# Tuning a minibinder against an NADH-quinone oxidoreductase

The target was an NADH-quinone oxidoreductase from Chloroflexota, possibly just one domain of it. The site consisted of a long loop region near its C-terminus, plus neighboring strand and helix surfaces.

Target sequence: MTTMLNIDDIAARLKAKFGKGISPANDCLEVTPTLLPQVAEYLKTTPGMDFDFLDMVTAVDYADRFEMVYRLLSTRNNSLVSIKVKCDKAKPVVPSLANLWQGASLQEREIYDLLGIEFSGHPDMRRIVLWEGYQGHPLRKDFKDRVYGAGN

Starting minibinder, 91 residues: GNYPKPFVFRIRSDGVVLAVIVNISVEDGNVRVNVEARGSSEYFEDKQREYRPELKEFEKALEEAIKKAGGKLSYEEIDELVDELAKKFFN

Structure prediction before any mutation:
């Protein structure tokens, strides 16, 4: 009864509907920031997709960009898909997905707090780990504050 | 007494950054210290696991130092203590 969805088939369906801005990459789908809300809604609500559970939201600080990583689960289809969104470090803004999954709200605030990526359309974008007067974002590799450990 | 602003420092190891968030509360002489490591690398969980014993030792040492001072340290005094202990446990 349950058939795992193939990443290439998901990518093909998304490209057919949304055109450019969808790129399969190994086990992931790369999506442009502007298409992210529509792609996310499609994955969540379209019969046969049914990605109703947001398993993980995280971000990576690369030398030349930030990259959002979303992991979505369809329990109905026993399927998992990872979405990656590249984000410019000069203006690090991506659309919020808090309207689609309530669990995204607090995870987006944590990423905003610690990495400084803003989530446009978020209903309550403010720090959740640190206080509002804290200067900077300590998970950034270029953050200049006290650091310890091997090769600190 | 409360310290509503957490204390923050970082551990960097093999290109992975851990933000260490220290929350402290002192109520009626009872000192509680909570230390969390936050990160966003695929290797974060491995690094968090690697540092867990040292983070626990740091947590205990900080709690004991605050208790020894009677829980009456200023924010700045605790921040200096955090730096001193972090150098001891993580450098």
């Amino acid at each position: 009864m349950t058939t795992m969805l193939n990443i290439d088939d998901i990518a093909a369906r998304l490209k057919a509907k949304f055109g450019k801005g969808i790129s399969p990459a190994n086990d992931c789908l790369e999506v442009t920031p502007t298409l992210l809300p529509q792609v996310a809604e499609y994955l969540k609500t379209t019969p046969g997709m049914d990605f109703d559970f947001l398993d993980m939201v995280t971000a990576v600080d690369y030398a030349d960009r930030f990259e959002m990583v979303y992991r979505l689960l369809s329990t109905r289809n026993n399927s998992l898909v990872s979405i990656k969104v590249k984000c410019d470090k000069a203006k690090p803004v991506v659309p919020s997905l808090a309207n689609l999954w309530q669990g995204a709200s607090l995870q987006e605030r944590e990423i905003y707090d610690l990495l400084g990526i803003e989530f446009s359309g978020h209903p309550d974008m403010r720090r959740i780990v640190l206080w509002e007067g804290y200067q900077g974002h300590p998970l950034r590799k270029d953050f200049k504050d006290r650091v310890y450990g091997a090769g600190n | 007494g409360n310290y509503p602003k957490p204390f923050v420092f970082r551990i960097r190891s093999d290109g992975v950054v851990l933000a260490v968030i220290v929350n402290i509360s002192v109520e009626d002489g009872n000192v509680r210290v909570n230390v969390e490591a936050r990160g966003s690398s695929e290797y974060f969980e491995d690094k968090q696991r690697e540092y867990r014993p040292e983070l626990k030792e740091f947590e205990k040492a900080l709690e004991e130092a605050i208790k020894k001072a009677g829980g009456k340290l200023s924010y700045e005094e605790i921040d200096e203590l955090v730096d001193e202990l972090a150098k001891k446990f993580f450098n």

All structures here were computed, and the effects on binding are estimates that no experiment has checked.

## The binder's first strand and last helix

Trial 1 was F90L, near the end of the binder's last helix, where F90 made a backbone hydrogen bond with target G149. On a quick pass, it seemed to help predicted binding, and it became the current lead. L90 kept that bond. Binder R12 and Y51 gained contacts along the target's tail, while binder V8, R10 and R12 lost hydrogen bonds elsewhere. The smaller side chain may have let the tail settle differently.

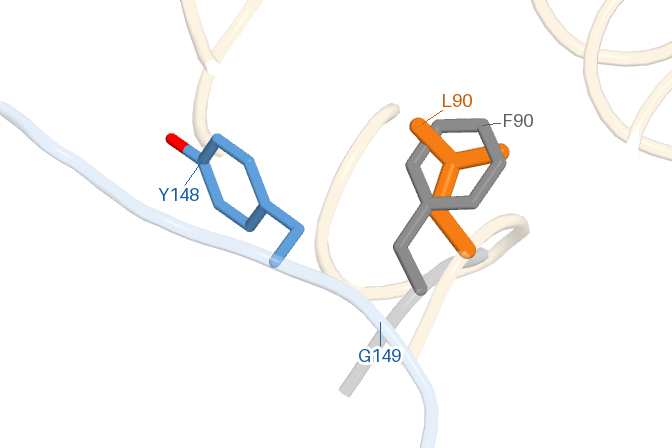
F90L beside target Y148 and G149, with the old side chain gray, the new one orange and target residues blue. Here and below, any dashes link polar atoms that lie close in one sampled model; a bond that most other predictions lack is treated as absent in the text.

Trial 2 combined R12E and D79Y. Binder R12, on the first strand, lay against target V147 and made backbone bonds with Y148 and N152; D79, on the last helix, formed a salt bridge and a backbone bond with target R146. The modeled hold tightened, and both mutations were carried forward. E12 kept the V147 and Y148 contacts, while Y79 packed against R146. An acid may suit this lysine- and arginine-rich loop, and aromatic rings pair well with arginine, but neither mutation was tested alone.

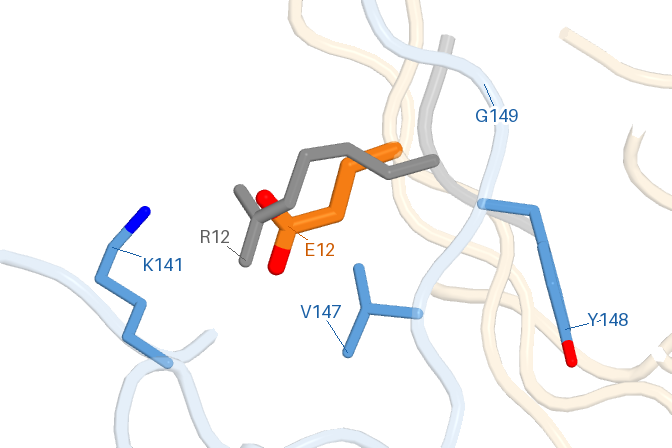
R12E with target K141, V147, Y148 and G149.

Trial 3, Y79H, replaced the ring resting on target R146. With it in place, the binder was predicted to bind worse. H79 still packed there and even added a hydrogen bond, so the contacts did not explain the decline.

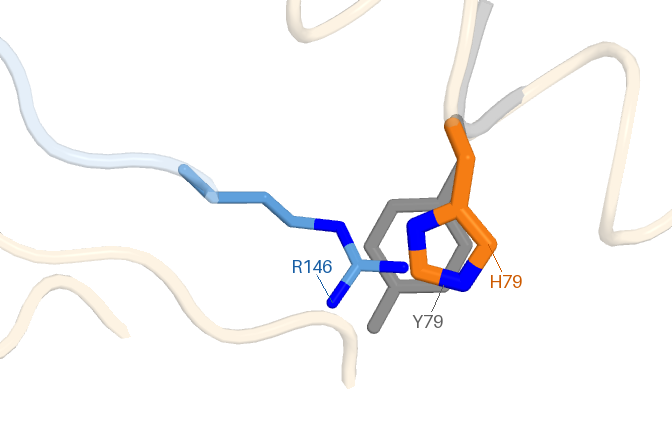
Y79H next to target R146.

Trial 4 paired P6V with R10V. Binder P6, in the opening loop, touched target W131. R10, on the first strand, hydrogen-bonded to the backbone of target P138 and R140, packed against F143 and V147, and paired backbones with R146 and Y148. The combination appeared highly unfavorable to predicted binding, and no reliable pose emerged. Valine cannot supply arginine's side-chain hydrogen bonds, though losing the rigid proline may also have mattered.

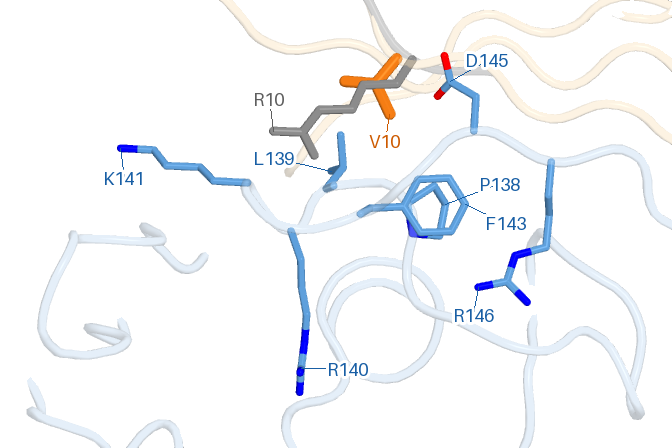
R10V among target P138, R140, F143 and R146.

Trial 5 introduced R10W and I11E, changing the same arginine and a strand neighbor that only grazed target Y148 and G149. At a glance, the pair hurt predicted binding badly, leaving no trustworthy complex. Tryptophan may have been too bulky for the loop, or the new charge may have unsettled the binder's strand.

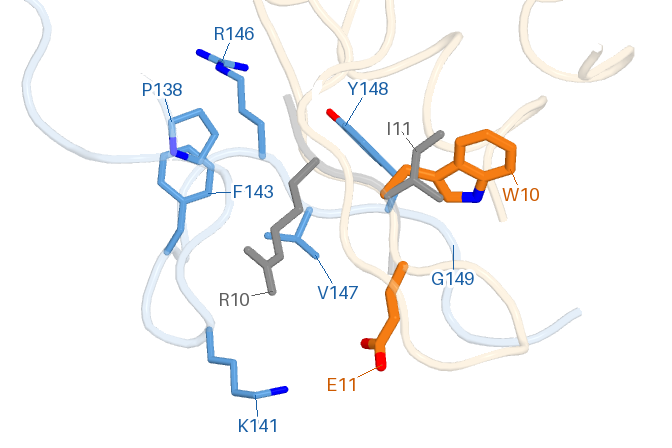
R10W and I11E, with the variant laid onto the earlier design's pose, near target P138, F143, Y148 and G149.

## Contacts with the target's strands and long loop

Trial 6 made E42K and D83E. Binder E42, in a loop, formed a salt bridge with target K84 and a hydrogen bond with Y62, while sitting near E67. Helix residue D83 hydrogen-bonded to and packed against target Y148. The expected hold became far looser, and the model could not place the binder confidently. A lysine facing K84 could have caused repulsion, and the longer acid could have misaligned the Y148 bond.

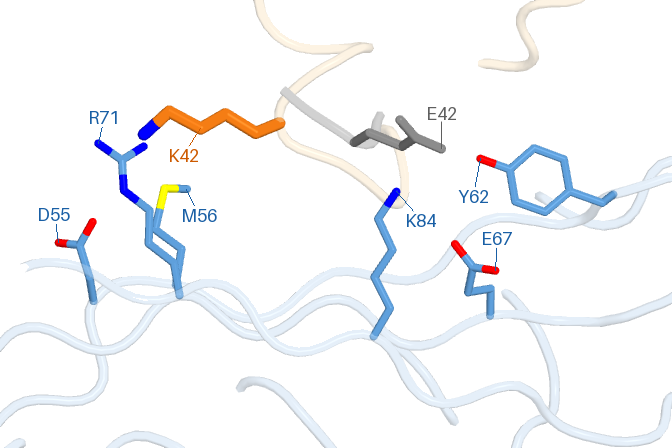
E42K, with the variant laid onto the earlier design's pose, near target Y62, E67 and K84.

Trial 7 tested R10P and Q48R, altering the arginine in the target's loop and a first-helix glutamine that touched target M56. The variant was predicted to bind far worse and had no dependable pose. Proline lacks the backbone NH used in strand pairing, which made it a likely culprit, although Q48R could have contributed.

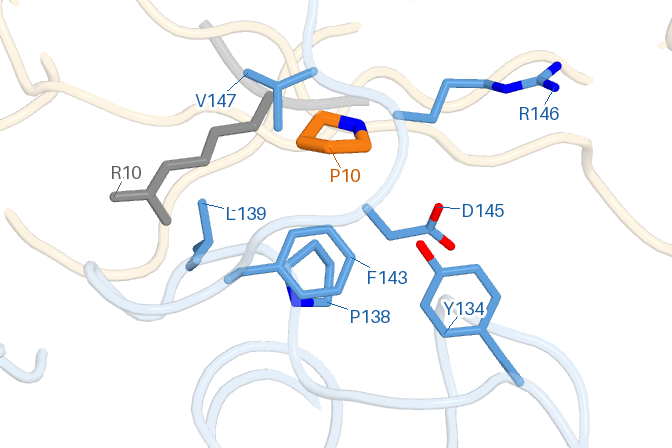
R10P beside target P138, F143, R146 and V147.

Trial 8, Y79F, removed the hydroxyl from the binder ring lying against target R146. This appeared strongly unfavorable in the prediction. F79 still packed on R146, and binder S40 and E42 gained contacts with target V60 and V69. Nothing in those contacts accounted for so large a drop.

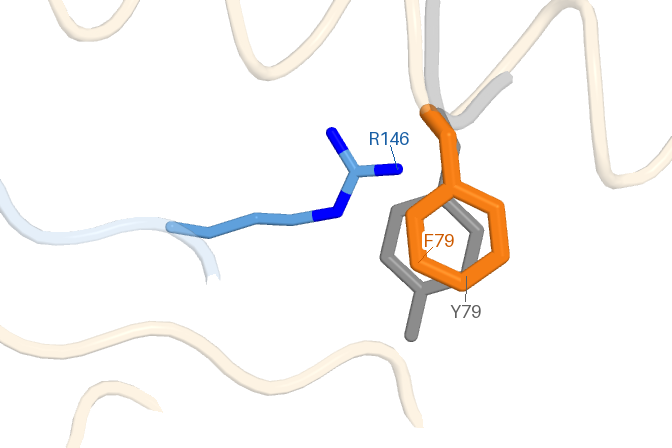
Y79F against target R146.

Trial 9 combined R10M and L90M. Binder R10 bonded into the target's loop, and L90 shared a backbone bond with target G149. A quick look suggested weaker predicted binding. M10 preserved the packing and strand pairing but lost the hydrogen bonds to the P138 and R140 backbone, while M90 lost the G149 bond. Greasy bulk probably could not replace a hydrogen-bond donor at position 10, though the two effects were not separated.

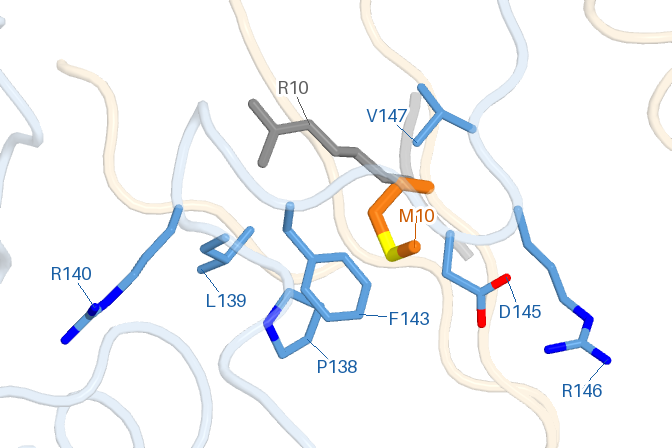
R10M with target P138, R140, F143 and V147.

Trial 10 brought in S41R and F44W. Binder loop residue S41 only brushed target T58 and V60, whereas F44, on the first helix, nestled against target M56, V57, T58, Y70, V69 and R71. The computed hold loosened greatly. R41 found no stable partner, W44 retained only T58, and binder S40 lost its bond to target A59. The larger ring may not have fitted that patch.

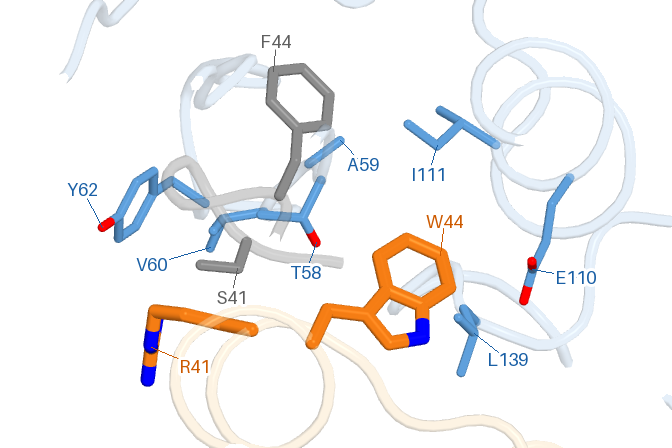
F44W and S41R, with the old binder laid onto the new pose, near target T58, A59 and V60.

## Around target P138 and L139

Trial 11 was L18K, at a second-strand position that hardly reached target L139. The binder was predicted to bind about the same, so the current lead stayed. K18 was equally peripheral, which probably explained why the charge was tolerated.

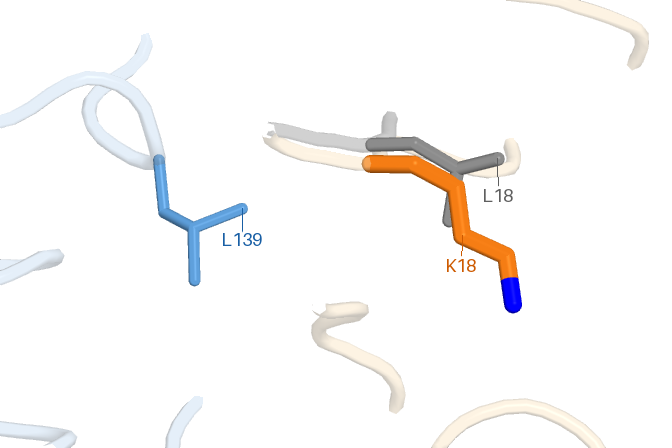
L18K near target L139.

Trial 12 exchanged basic residues through K5R and R10K. Binder K5, in the opening loop, rested on target W131, and R10 bonded to the backbone of target P138 and R140. The pair appeared favorable to modeled binding and became the current lead. R5 stayed on W131, while K10 kept the arginine's contacts and added a hydrogen bond to the F143 backbone. Binder R38 also picked up target V129. Lysine's compact charged tip may have suited the loop's carbonyls, but K5R could share the credit.

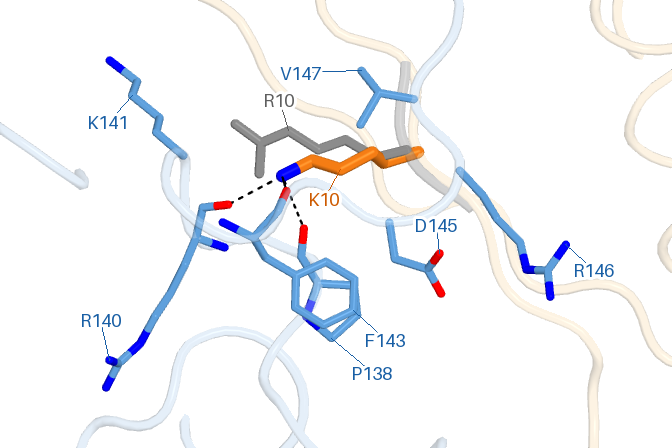
R10K amid target P138, R140, F143 and V147.

Trial 13 paired S40L with A86M. Binder loop residue S40 hydrogen-bonded to target T58 and the A59 backbone, and A86, on the last helix, packed against target Y148. On a first read, predicted binding suffered severely. L40 reached target I111, L115 and L139 but lost the A59 bond. M86 touched Y148, while binder K87 and N91 no longer did, suggesting that methionine crowded its neighbors away.

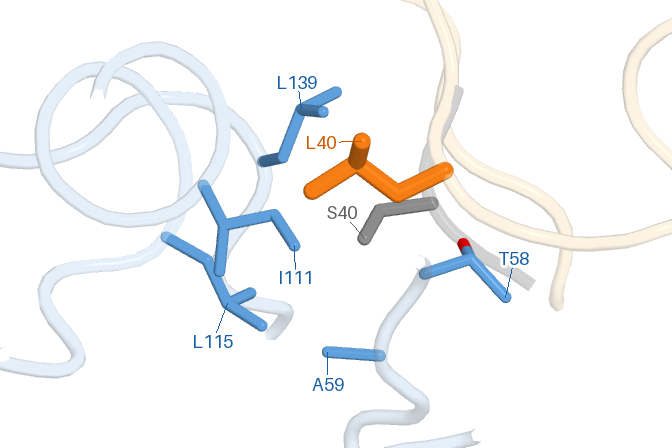
S40L with target T58, A59, I111, L115 and L139.

Trial 14 made V17I and S41T. Binder V17, on the second strand, packed against target L139, while S41 skimmed target T58 through V60. The predicted hold was neither tighter nor looser, and neither mutation was kept. I17 extended to target K141 and T41 made a backbone bond with T58. These gains may have been offset as binder R38 lost target V129 and binder E42 approached the like-charged target E67.

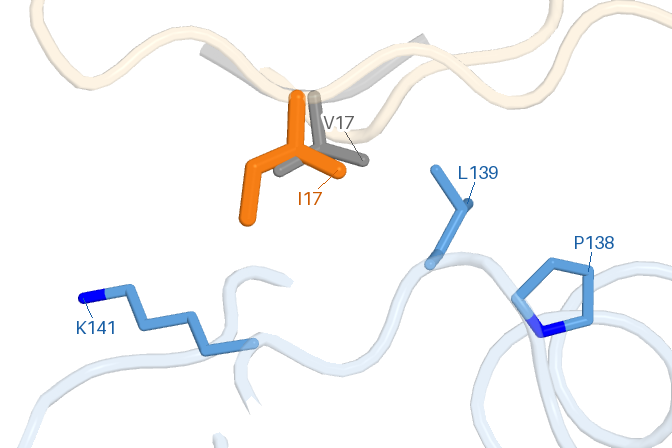
V17I beside target P138, L139 and K141.

Trial 15 tested L18I and S40V, changing the binder residue at the fringe of target L139 and the serine bonded to T58 and A59. The variant was expected to bind much like the current lead, which stayed in place. I18 remained marginal. V40 lost the A59 bond but bonded to T58 through the backbone and packed against target I111 and L139, perhaps an even trade.

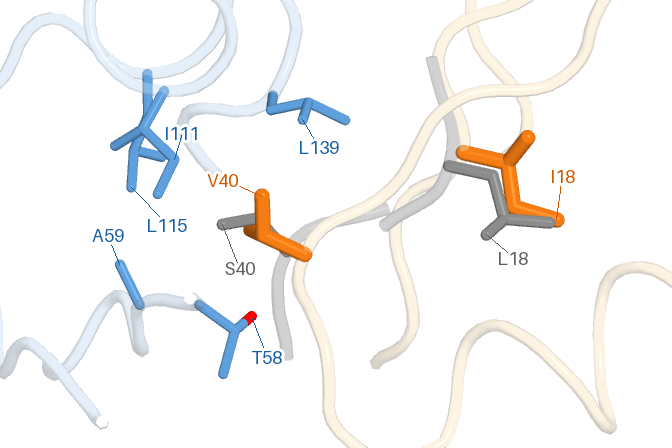
S40V and L18I near target T58, A59, I111 and L139.

Trial 16 introduced A19K and L90K. Binder A19, on the second strand, sat against target P138 and L139, while L90 by then only brushed target Y148 and G149. The pair looked deeply unfavorable to predicted binding, and no convincing pose was found. A long charged side chain probably clashed with the nonpolar surface facing A19, although L90K was not ruled out.

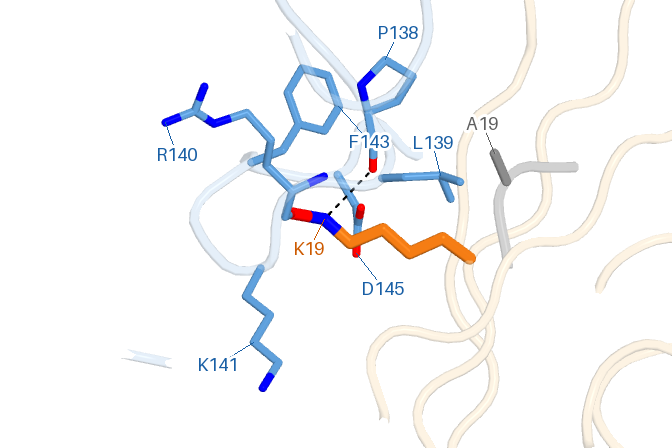
A19K against target P138 and L139.

Trial 17 took S40L alone, again replacing the serine bonded to target T58 and A59. In short, it seemed to hurt predicted binding. L40 packed against target I111, L115 and L139 but lost both hydrogen bonds. Since valine had been tolerated alongside L18I, leucine may simply have been too large. The decline was milder than in trial 13, implying that A86M had added harm there.

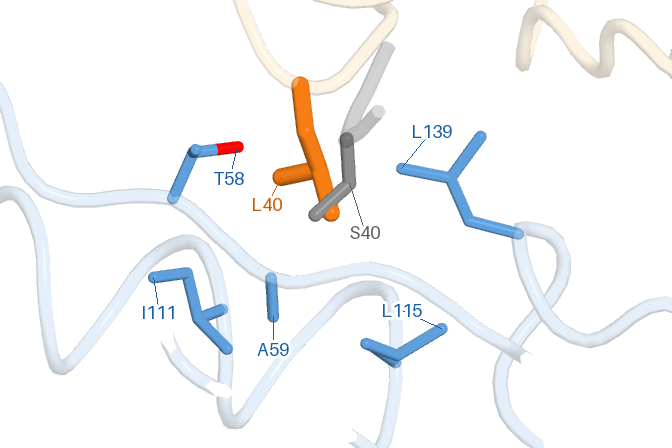
S40L among target T58, A59, I111, L115 and L139.

## The interface as a whole

The best design came from trial 12 and carried K5R, R10K, R12E, D79Y and F90L. It was predicted to bind far better than the starting design, with a confidently modeled interface.

Final sequence: GNYPRPFVFKIESDGVVLAVIVNISVEDGNVRVNVEARGSSEYFEDKQREYRPELKEFEKALEEAIKKAGGKLSYEEIYELVDELAKKFLN

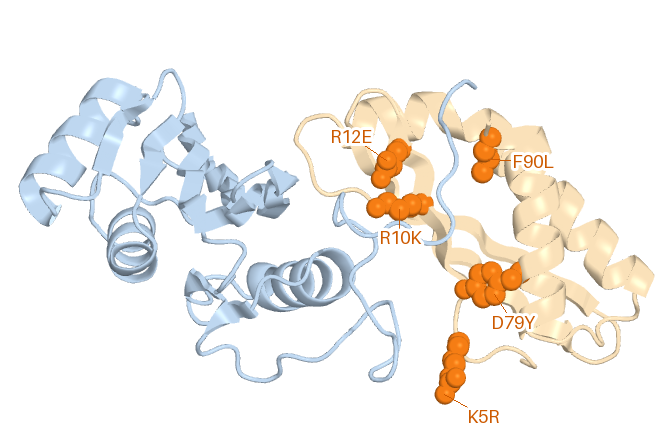
The final complex, with the target pale blue, the binder pale orange and side chains that differ from the start shown as orange spheres.

The predictions favored a binder strand paired with target R146 and Y148, with lysine or arginine at position 10 donating hydrogen bonds to the loop's backbone. Every variant lacking that basic residue fared worse, though each carried a second mutation. Binder E12 ended up in a salt bridge with target K144. Position 79 favored tyrosine against target R146 over histidine and especially phenylalanine, and position 90 favored leucine over phenylalanine.

Around that core, the models supported small residues at binder positions 19, 40 and 86, D83 against target Y148, E42 facing target K84, and F44 on the target's strand surface. Binder R5 and P6 covered target W131, and R38 paired with target E110. Position 18 was forgiving. The predictions argued against extra bulk in the snug sites, proline in the pairing strand, and positive charge facing target K84 or the P138–L139 surface, although most of those warnings came from paired mutations.